User: An arginine juts from the target strand that this minibinder lies against. The target is an HTH asnC-type domain-containing protein from Alphaproteobacteria.

Target sequence: MEQDTNDIRRKRRSDHGIDDTDRKLLALLTEDSAQSYAELSKKVHLSAPAVHERVKRLKASQVISRNTVTLDGPKLGRPFLAFVHVNLTGLGERDKFVQLAEHSDVEEVHSVAGDSCLLIKVRCTDAAALEDFLARTRELGEVTTTRSYVVLNTYLERGVQAILD

Starting binder: MPSNAQVILYYDKRRGPDLSFAVELAMPRVDRDGRVEEFERRSLEASEDDREAVLEFFDEAVAIAREALS

Structure prediction before any mutation:
């Protein structure tokens, strides 16, 4: 029976080396990473050592890319959230993306489809801080436009999910 | 499906230094059935030298839009 179970899991792992049990473990860890292997093992019906070995492999393969915490922006004095669309001339220089990402108010920087466009997620103290960031962005040069969309309310904010529907 | 209020701070270098900034507040006006009929718009266009006025209107627009969501 053990070999048949292992053969089934090996077949499912061919989909990126991640089987359904791996996805359940990842889902549990993204909800609460402080759970012990003993707690996790009960939920996925495996031994604690088997859970430990799977988590170790998921870390080694970089499916679990790093261990972090999530933070509450308003409680840390960053209640102002905006999405900024930036048009640049001569976009394509990697150093400009790096400089934008160095600002502590920047949470995400994306190059989006279209004519030299960036989409930037900025979380800061207030409108003045947002405009300070935008002014700094313009000083990097080559900015033709920005459009800053203020988030009035956040209904859902979460990271990558492990379960595929 | 909420209010659909919008607050946008624009910068557009192509409009020249006297009109490079704009702040737009768009508030929905709803009909008797609660459907959005149109948006009532308020805006300020300003130069780069008018940072204080831009930020003051921007702060006001955000406050108005957030109050309407409750």
């Amino acid at each position: 029976m053990e070999q048949d179970t292992n053969d089934i899991r090996r077949k499912r792992r061919s989909d990126h080396g991640i089987d359904d049990t791996d996805r359940k473990l990842l889902a549990l860890l993204t909800e609460d990473s402080a759970q012990s292997y003993a707690e996790l093992s009960k939920k996925v019906h495996l031994s604690a050592p088997a859970v430990h070995e799977r988590v170790k492999r998921l870390k080694a393969s970089q499916v679990i890319s790093r261990n972090t915490v999530t933070l509450d922006g308003p409680k840390l004095g960053r209640p102002f959230l905006a999405f900024v669309h930036v048009n640049l001339t001569g976009l394509g220089e990697r150093d400009k993306f790096v400089q934008l990402a160095e600002h502590s108010d920047v949470e995400e920087v994306h190059s989006v489809a279209g004519d030299s466009c960036l989409l930037i997620k900025v979380r800061c103290t207030d409108a003045a801080a947002l405009e300070d960031f935008l002014a700094r962005t313009r000083e990097l040069g080559e900015v033709t436009t920005t459009r800053s969309y203020v988030v009035l309310n956040t209904y859902l904010e979460r990271g990558v999910q492990a379960i595929l529907d | 499906m909420p209010s659909n209020a919008q607050v946008i701070l624009y910068y557009d270098k192509r409009r020249g230094p006297d009109l490079s900034f704009a702040v737009e507040l768009a508030m929905p006006r709803v009909d008797r059935d609660g459907r959005v009929e149109e948006f009532e718009r308020r805006s300020l266009e300003a130069s780069e030298d008018d940072r204080e006025a831009v930020l003051e209107f921007f702060d006001e627009a955000v406050a108005i839009a957030r109050e309407a969501l409750s």

How does the binder sit?

Model: Its first strand pairs with target residues T144 to V150, including that arginine, R147, while its helix lies across target A127, E131 and L152. All structures and outcomes here are computed, not measured. Each mutant is compared with the parent, the best binder so far.

User: Binder Y10 touches target R147, Y11 touches R138 and T145 and pairs with T146, and R14 grazes T144 and T145. With Y10F, Y11R and R14A, would it hold on more firmly?

Model: No, far less firmly, by prediction. No reliable pose emerges. An arginine facing target R138 may be repelled, though no mutation is isolated.

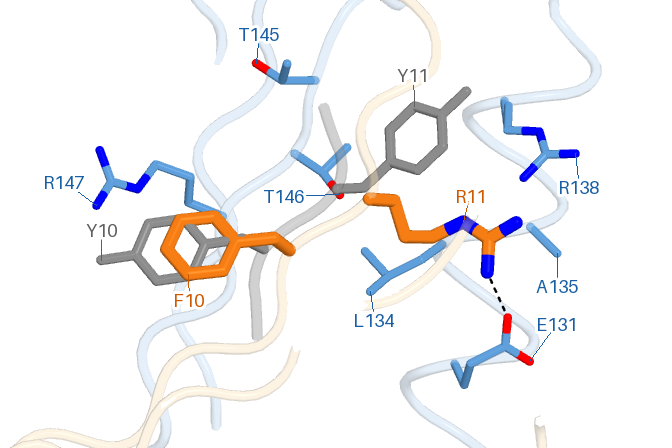
Y11R and Y10F near target R138, T145 and R147, with old side chains gray, new ones orange and target residues blue. Only one of the repeated predictions is pictured each time, with dashes for its possible hydrogen bonds; some don't hold up in repeat predictions, and the text doesn't count them.

User: Binder L9 pairs with target S148, while Y11 and F21 lean on target R138. Verdict on L9N, Y11W and F21M?

Model: Strongly detrimental in the prediction, with no trustworthy complex. Asparagine generally suits strands poorly, which could weaken the pairing.

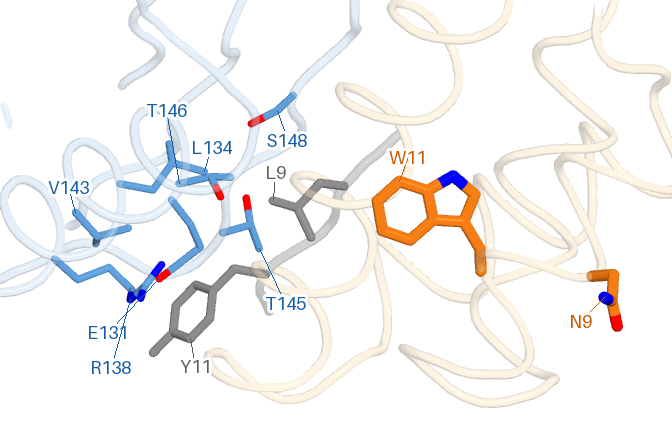
Y11W and L9N, overlaid on the parent's pose, near target R138, T146 and S148.

User: Binder V7, Y10 and A65 rest on target V150, R147 and L152, respectively. Evaluate V7Y, Y10L and A65W: better, worse or equivalent?

Model: A far worse predicted binder, with uncertain placement. Large rings replacing small side chains may crowd target V150 and L152.

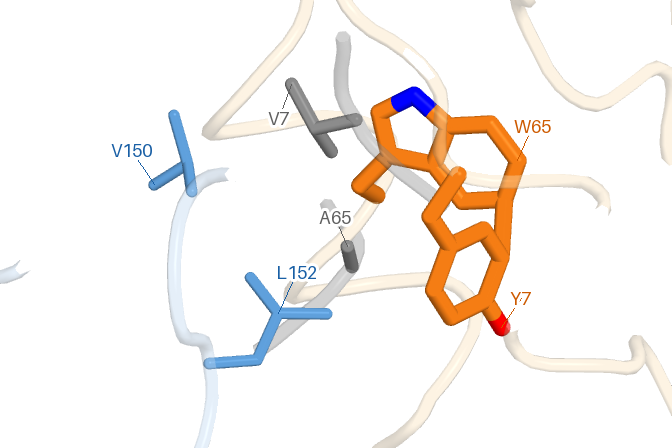
V7Y and A65W beside target V150 and L152.

User: Binder D12 touches target T145, K13 pairs with T144, and L69 meets L152. Do D12Q, K13L and L69V improve binding?

Model: No, predicted binding falls sharply. Without a dependable pose, the cause is unclear.

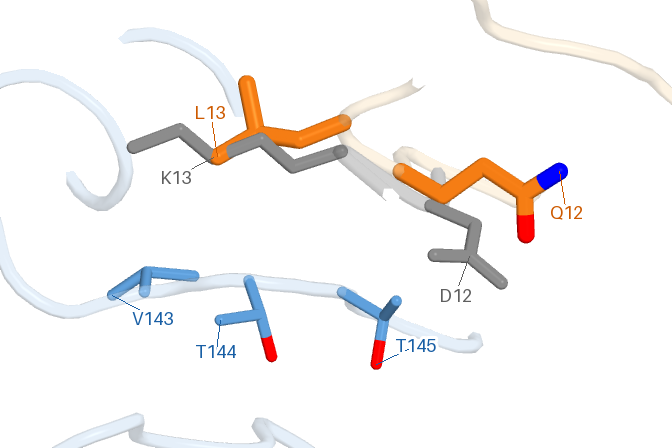
K13L and D12Q beside target T144 and T145.

User: Binder Y11 touches target R138 and T145, L55 covers A127, A128 and E131, and L69 meets L152. Are Y11F, L55M and L69F likely to make it stickier?

Model: No, it is predicted to be less sticky. F11 loses target T145, M55 loses A128, and F69 only brushes L152. Binder R51 also loses its salt bridge to target D132, so the fit seems looser in several places.

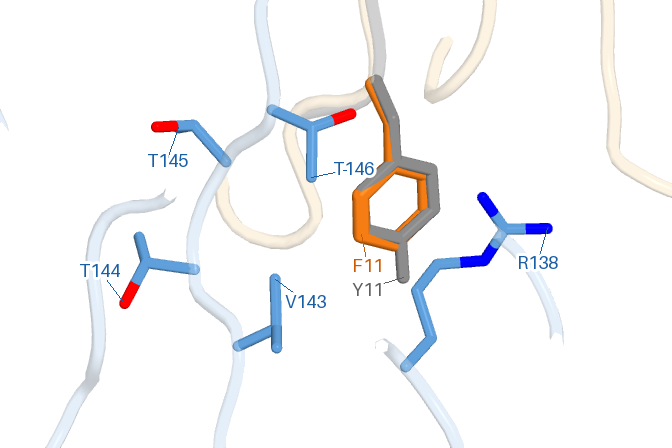
Y11F near target R138, T145 and T146.

User: Binder L9 pairs with target S148, F21 touches R138, and A65 touches L152. Any penalty from L9I, F21Y and A65I?

Model: Yes, a large predicted penalty, and no convincing pose. Branched isoleucine may fit poorly at either position, but that is conjecture.

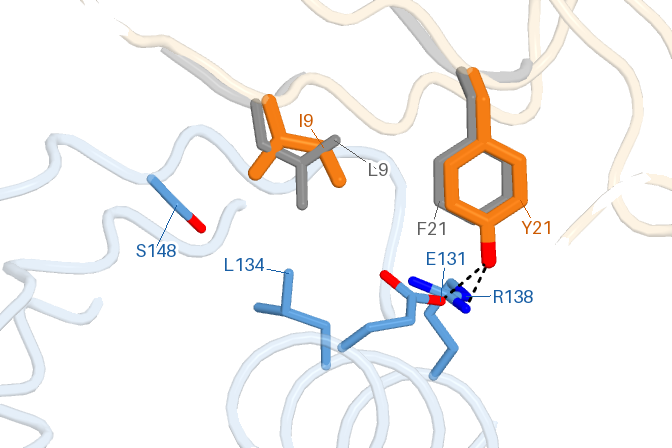
L9I and F21Y near target L134, R138 and S148.

User: Binder Y10 rests on target R147, D59 grazes A127, and S70 has no steady partner. Would Y10G, D59N and S70Q give a firmer hold?

Model: Yes, a firmer one in the model, and this becomes the parent. G10 hardly reaches the target, but binder I8 now touches R147 and binder E24 forms a salt bridge with it, although Y11 loses target T145. Removing the ring plausibly opens room for that charge pair. The other mutations add no contacts but may contribute.

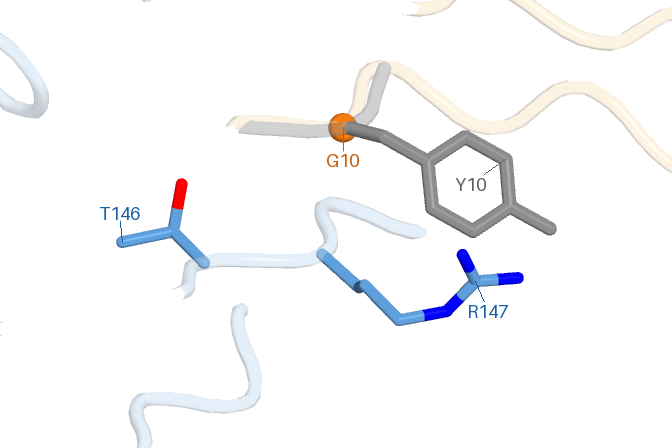
Y10G beside target T146 and R147.

User: In this parent, binder V62 touches target V150, while E38 and R41 have no steady target contact. Verdict on E38S, R41Y and V62I?

Model: Beneficial, by prediction, and all three carry forward. I62 reaches target F80 as well as V150, while binder F21 loses a contact with target E131. The extra methyl may fill the hydrophobic patch better, though S38 and Y41 could act indirectly.

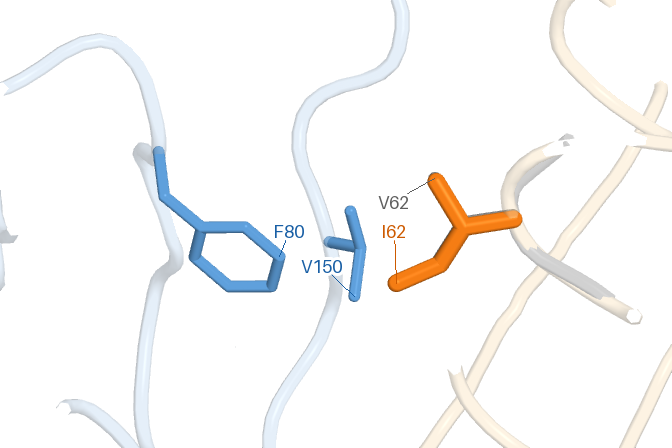
V62I beside target F80 and V150.

User: Binder Y11 touches target R138, D12 touches T145, and A65 touches L152. How do Y11F, D12S and A65F compare with the parent?

Model: Far worse for predicted binding, with no credible pose. Every larger residue tried at 65 belongs to a losing mutant, suggesting limited room beside target L152.

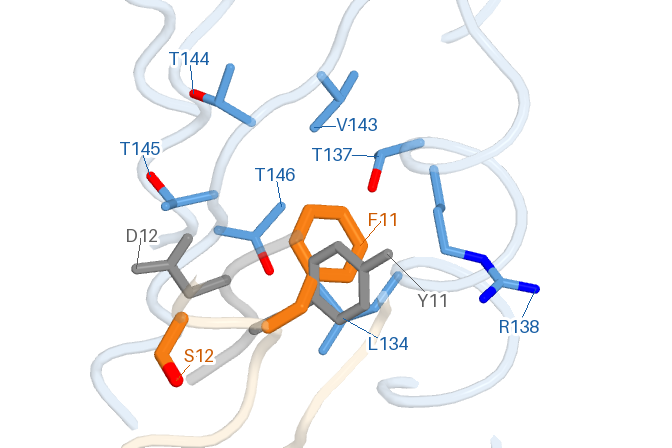
Y11F and D12S near target R138, T145 and T146.

User: Binder D12 touches target T145, E24 bridges to R147, and R66 hydrogen-bonds to the V151 backbone. Do D12L, E24N and R66F help binding?

Model: No, modelled binding is much worse and the pose unresolved. Asparagine lacks the charge for that salt bridge, and phenylalanine cannot donate that hydrogen bond. Either could matter.

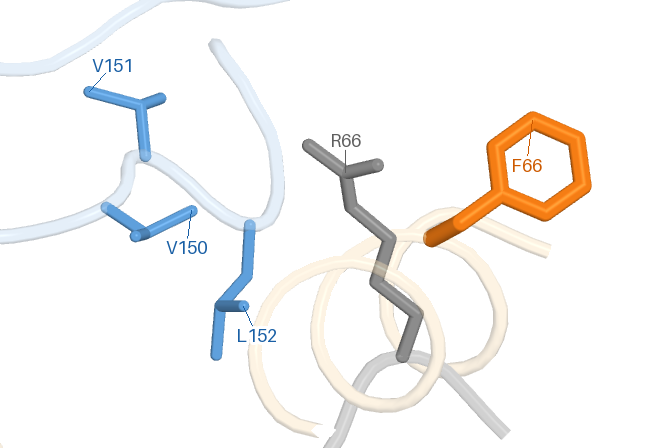
R66F, overlaid on the parent's pose, near target V151 and L152.

User: Binder R51 bridges to target E131 and D132 and hydrogen-bonds to the A128 backbone. Binder L55 covers that same helix, and N59 grazes target A127. Stickier with R51K, L55I and N59L?

Model: No, much less sticky in the prediction, with no reliable placement. Lysine keeps the charge but may not reproduce arginine's spread of hydrogen bonds, and isoleucine suits helices less than leucine does.

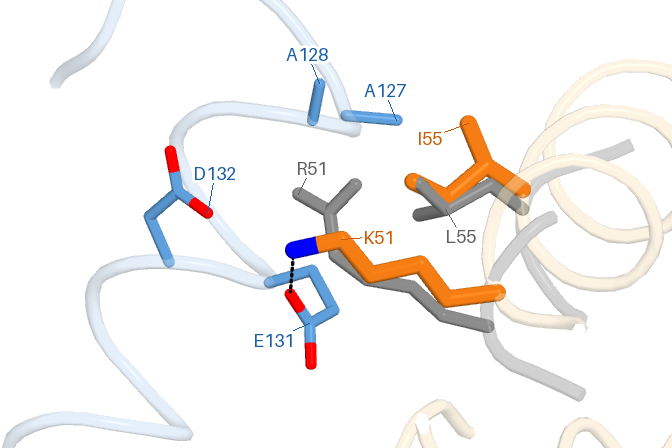
R51K and L55I facing target A127, A128, E131 and D132.

User: Binder I8 touches target R147 and Y149, F21 touches R138, and R51 holds E131 and D132. Any penalty from I8V, F21Y and R51Y?

Model: Yes, a predicted penalty. V8 keeps its partners and Y21 gains hydrogen bonds to target E131 and R138, but Y51 merely rests against E131. The lost salt bridges probably outweigh the gains.

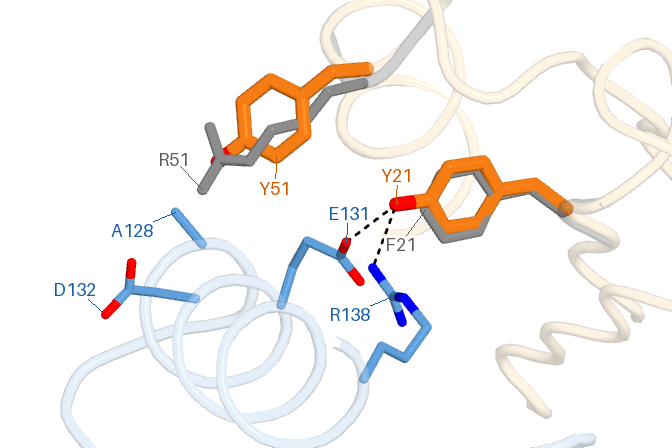
R51Y and F21Y near target E131, D132 and R138.

User: Binder K13 pairs with target T144, R51 bridges to E131 and D132, and N59 grazes A127. Would K13S, R51Q and N59Q tighten the hold?

Model: No, the predicted hold is far weaker, with no dependable pose. Replacing arginine opposite the acidic pair is again a suspect.

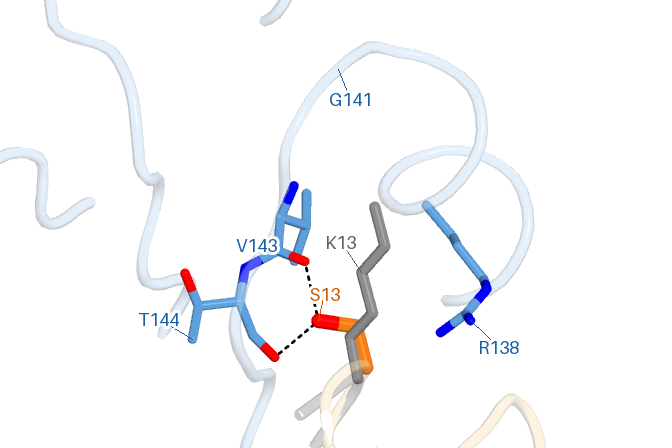
K13S near target V143 and T144.

User: Binder P2 touches target Y155, L9 touches L134, and F58 covers F80, A127, L130 and V150. Verdict on P2R, L9Y and F58M?

Model: Strongly detrimental, as computed. Y9 hydrogen-bonds to target E131 and binder Y11 gains contacts, but R2 loses Y155, M58 keeps only A127, and the E24 bridge to target R147 disappears. The bulkier Y9 may shift the strand.

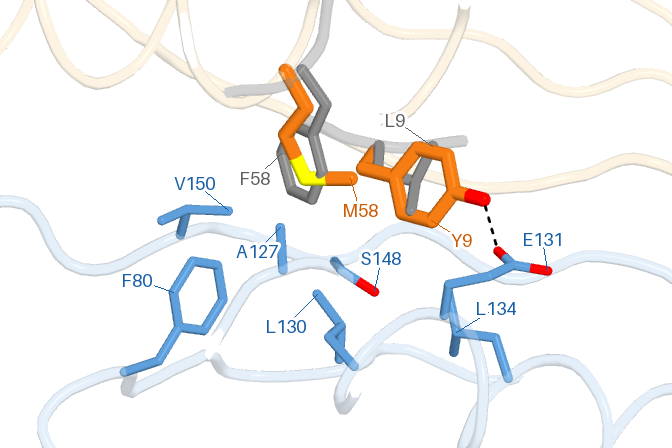
L9Y and F58M among target F80, A127, E131, L134 and V150.

User: Binder N4 has no steady partner, Y11 touches target R138, and N59 grazes A127. Evaluate N4D, Y11F and N59D.

Model: A much worse predicted binder, without a trustworthy pose. Every mutant carrying Y11F loses, hinting that the hydroxyl matters, though the added negative charges could also hurt.

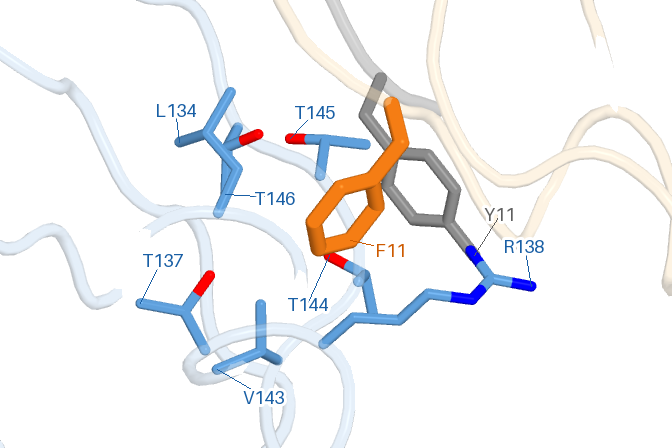
Y11F near target T137, R138 and T146.

User: Binder F21 touches target R138, F58 covers F80, A127, L130 and V150, and E67 has no steady partner. Do F21M, F58L and E67R improve binding?

Model: Yes, predicted binding goes up, making this the parent. Binder Y11 gains target V143, T144 and T145. Yet M21 only skims R138, L58 keeps only A127, and binder R51 and L55 both lose target E131, with R51 also releasing A128. The strand may seat better, but the contacts do not clearly explain the gain.

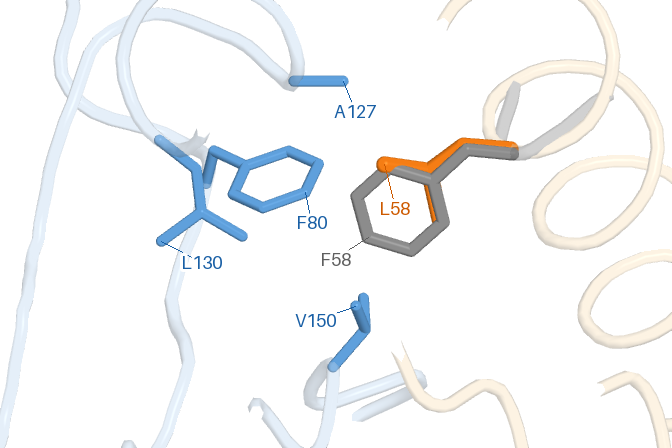
F58L near target F80, A127, L130 and V150.

User: Binder G10 barely reaches target R147, while K13 and R14 touch T144. Stickier with G10W, K13Q and R14T?

Model: No, less sticky by prediction. Q13 keeps its pairing, but T14 loses target T144. W10 lies on target R147, while binder I8 and E24 lose it. As with the original tyrosine, a ring here appears to block the salt bridge.

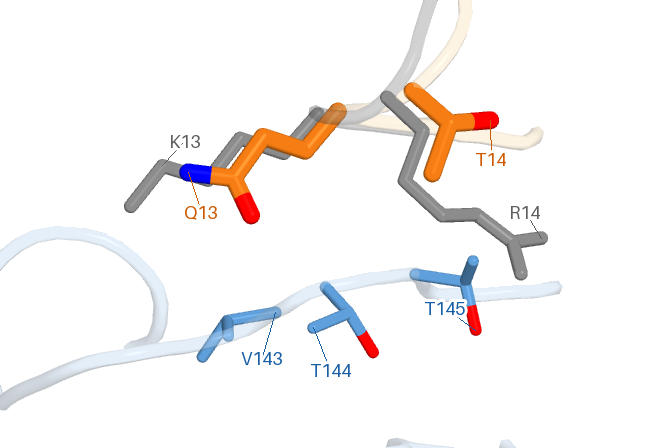
K13Q and R14T beside target T144 and T145.

User: Which binder is best overall, and what does this target want?

Model: The one carrying Y10G, F21M, E38S, R41Y, F58L, D59N, V62I, E67R and S70Q. It is predicted to bind far better than the start, with a confidently modelled interface.

Final binder: MPSNAQVILGYDKRRGPDLSMAVELAMPRVDRDGRVESFEYRSLEASEDDREAVLEFLNEAIAIARRALQ

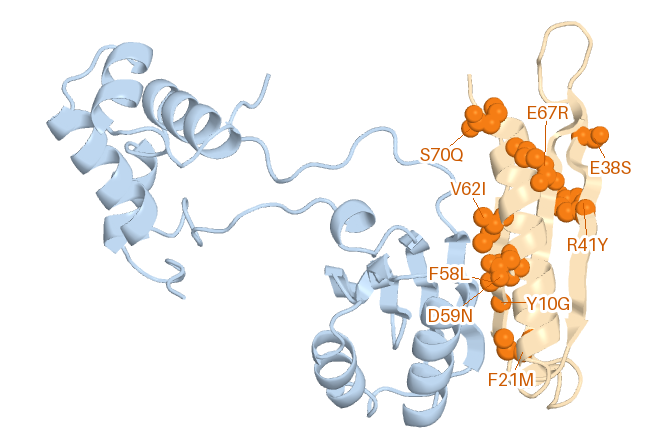
The final complex, with the target pale blue, the binder pale orange and the mutated side chains as orange spheres.

The predictions favor backbone pairing of binder V7, L9, Y11 and K13 with target V150, S148, T146 and T144, keeping leucine at 9 and tyrosine at 11. They favor glycine at binder 10, apparently letting E24 reach target R147. Complementary charges also join binder E48 to target R138 and binder R51 to target D132.

Along the binder helix, they favor aliphatic side chains: L55 and L58 against target A127, I62 against F80 and V150, and small A65 with L69 against L152, beside R66's hydrogen bonds to the target backbone. They disfavor rings at binder 10, bulk at 65, and replacing Y11 or R51. Because mutations always come in groups, each single-position preference remains an inference.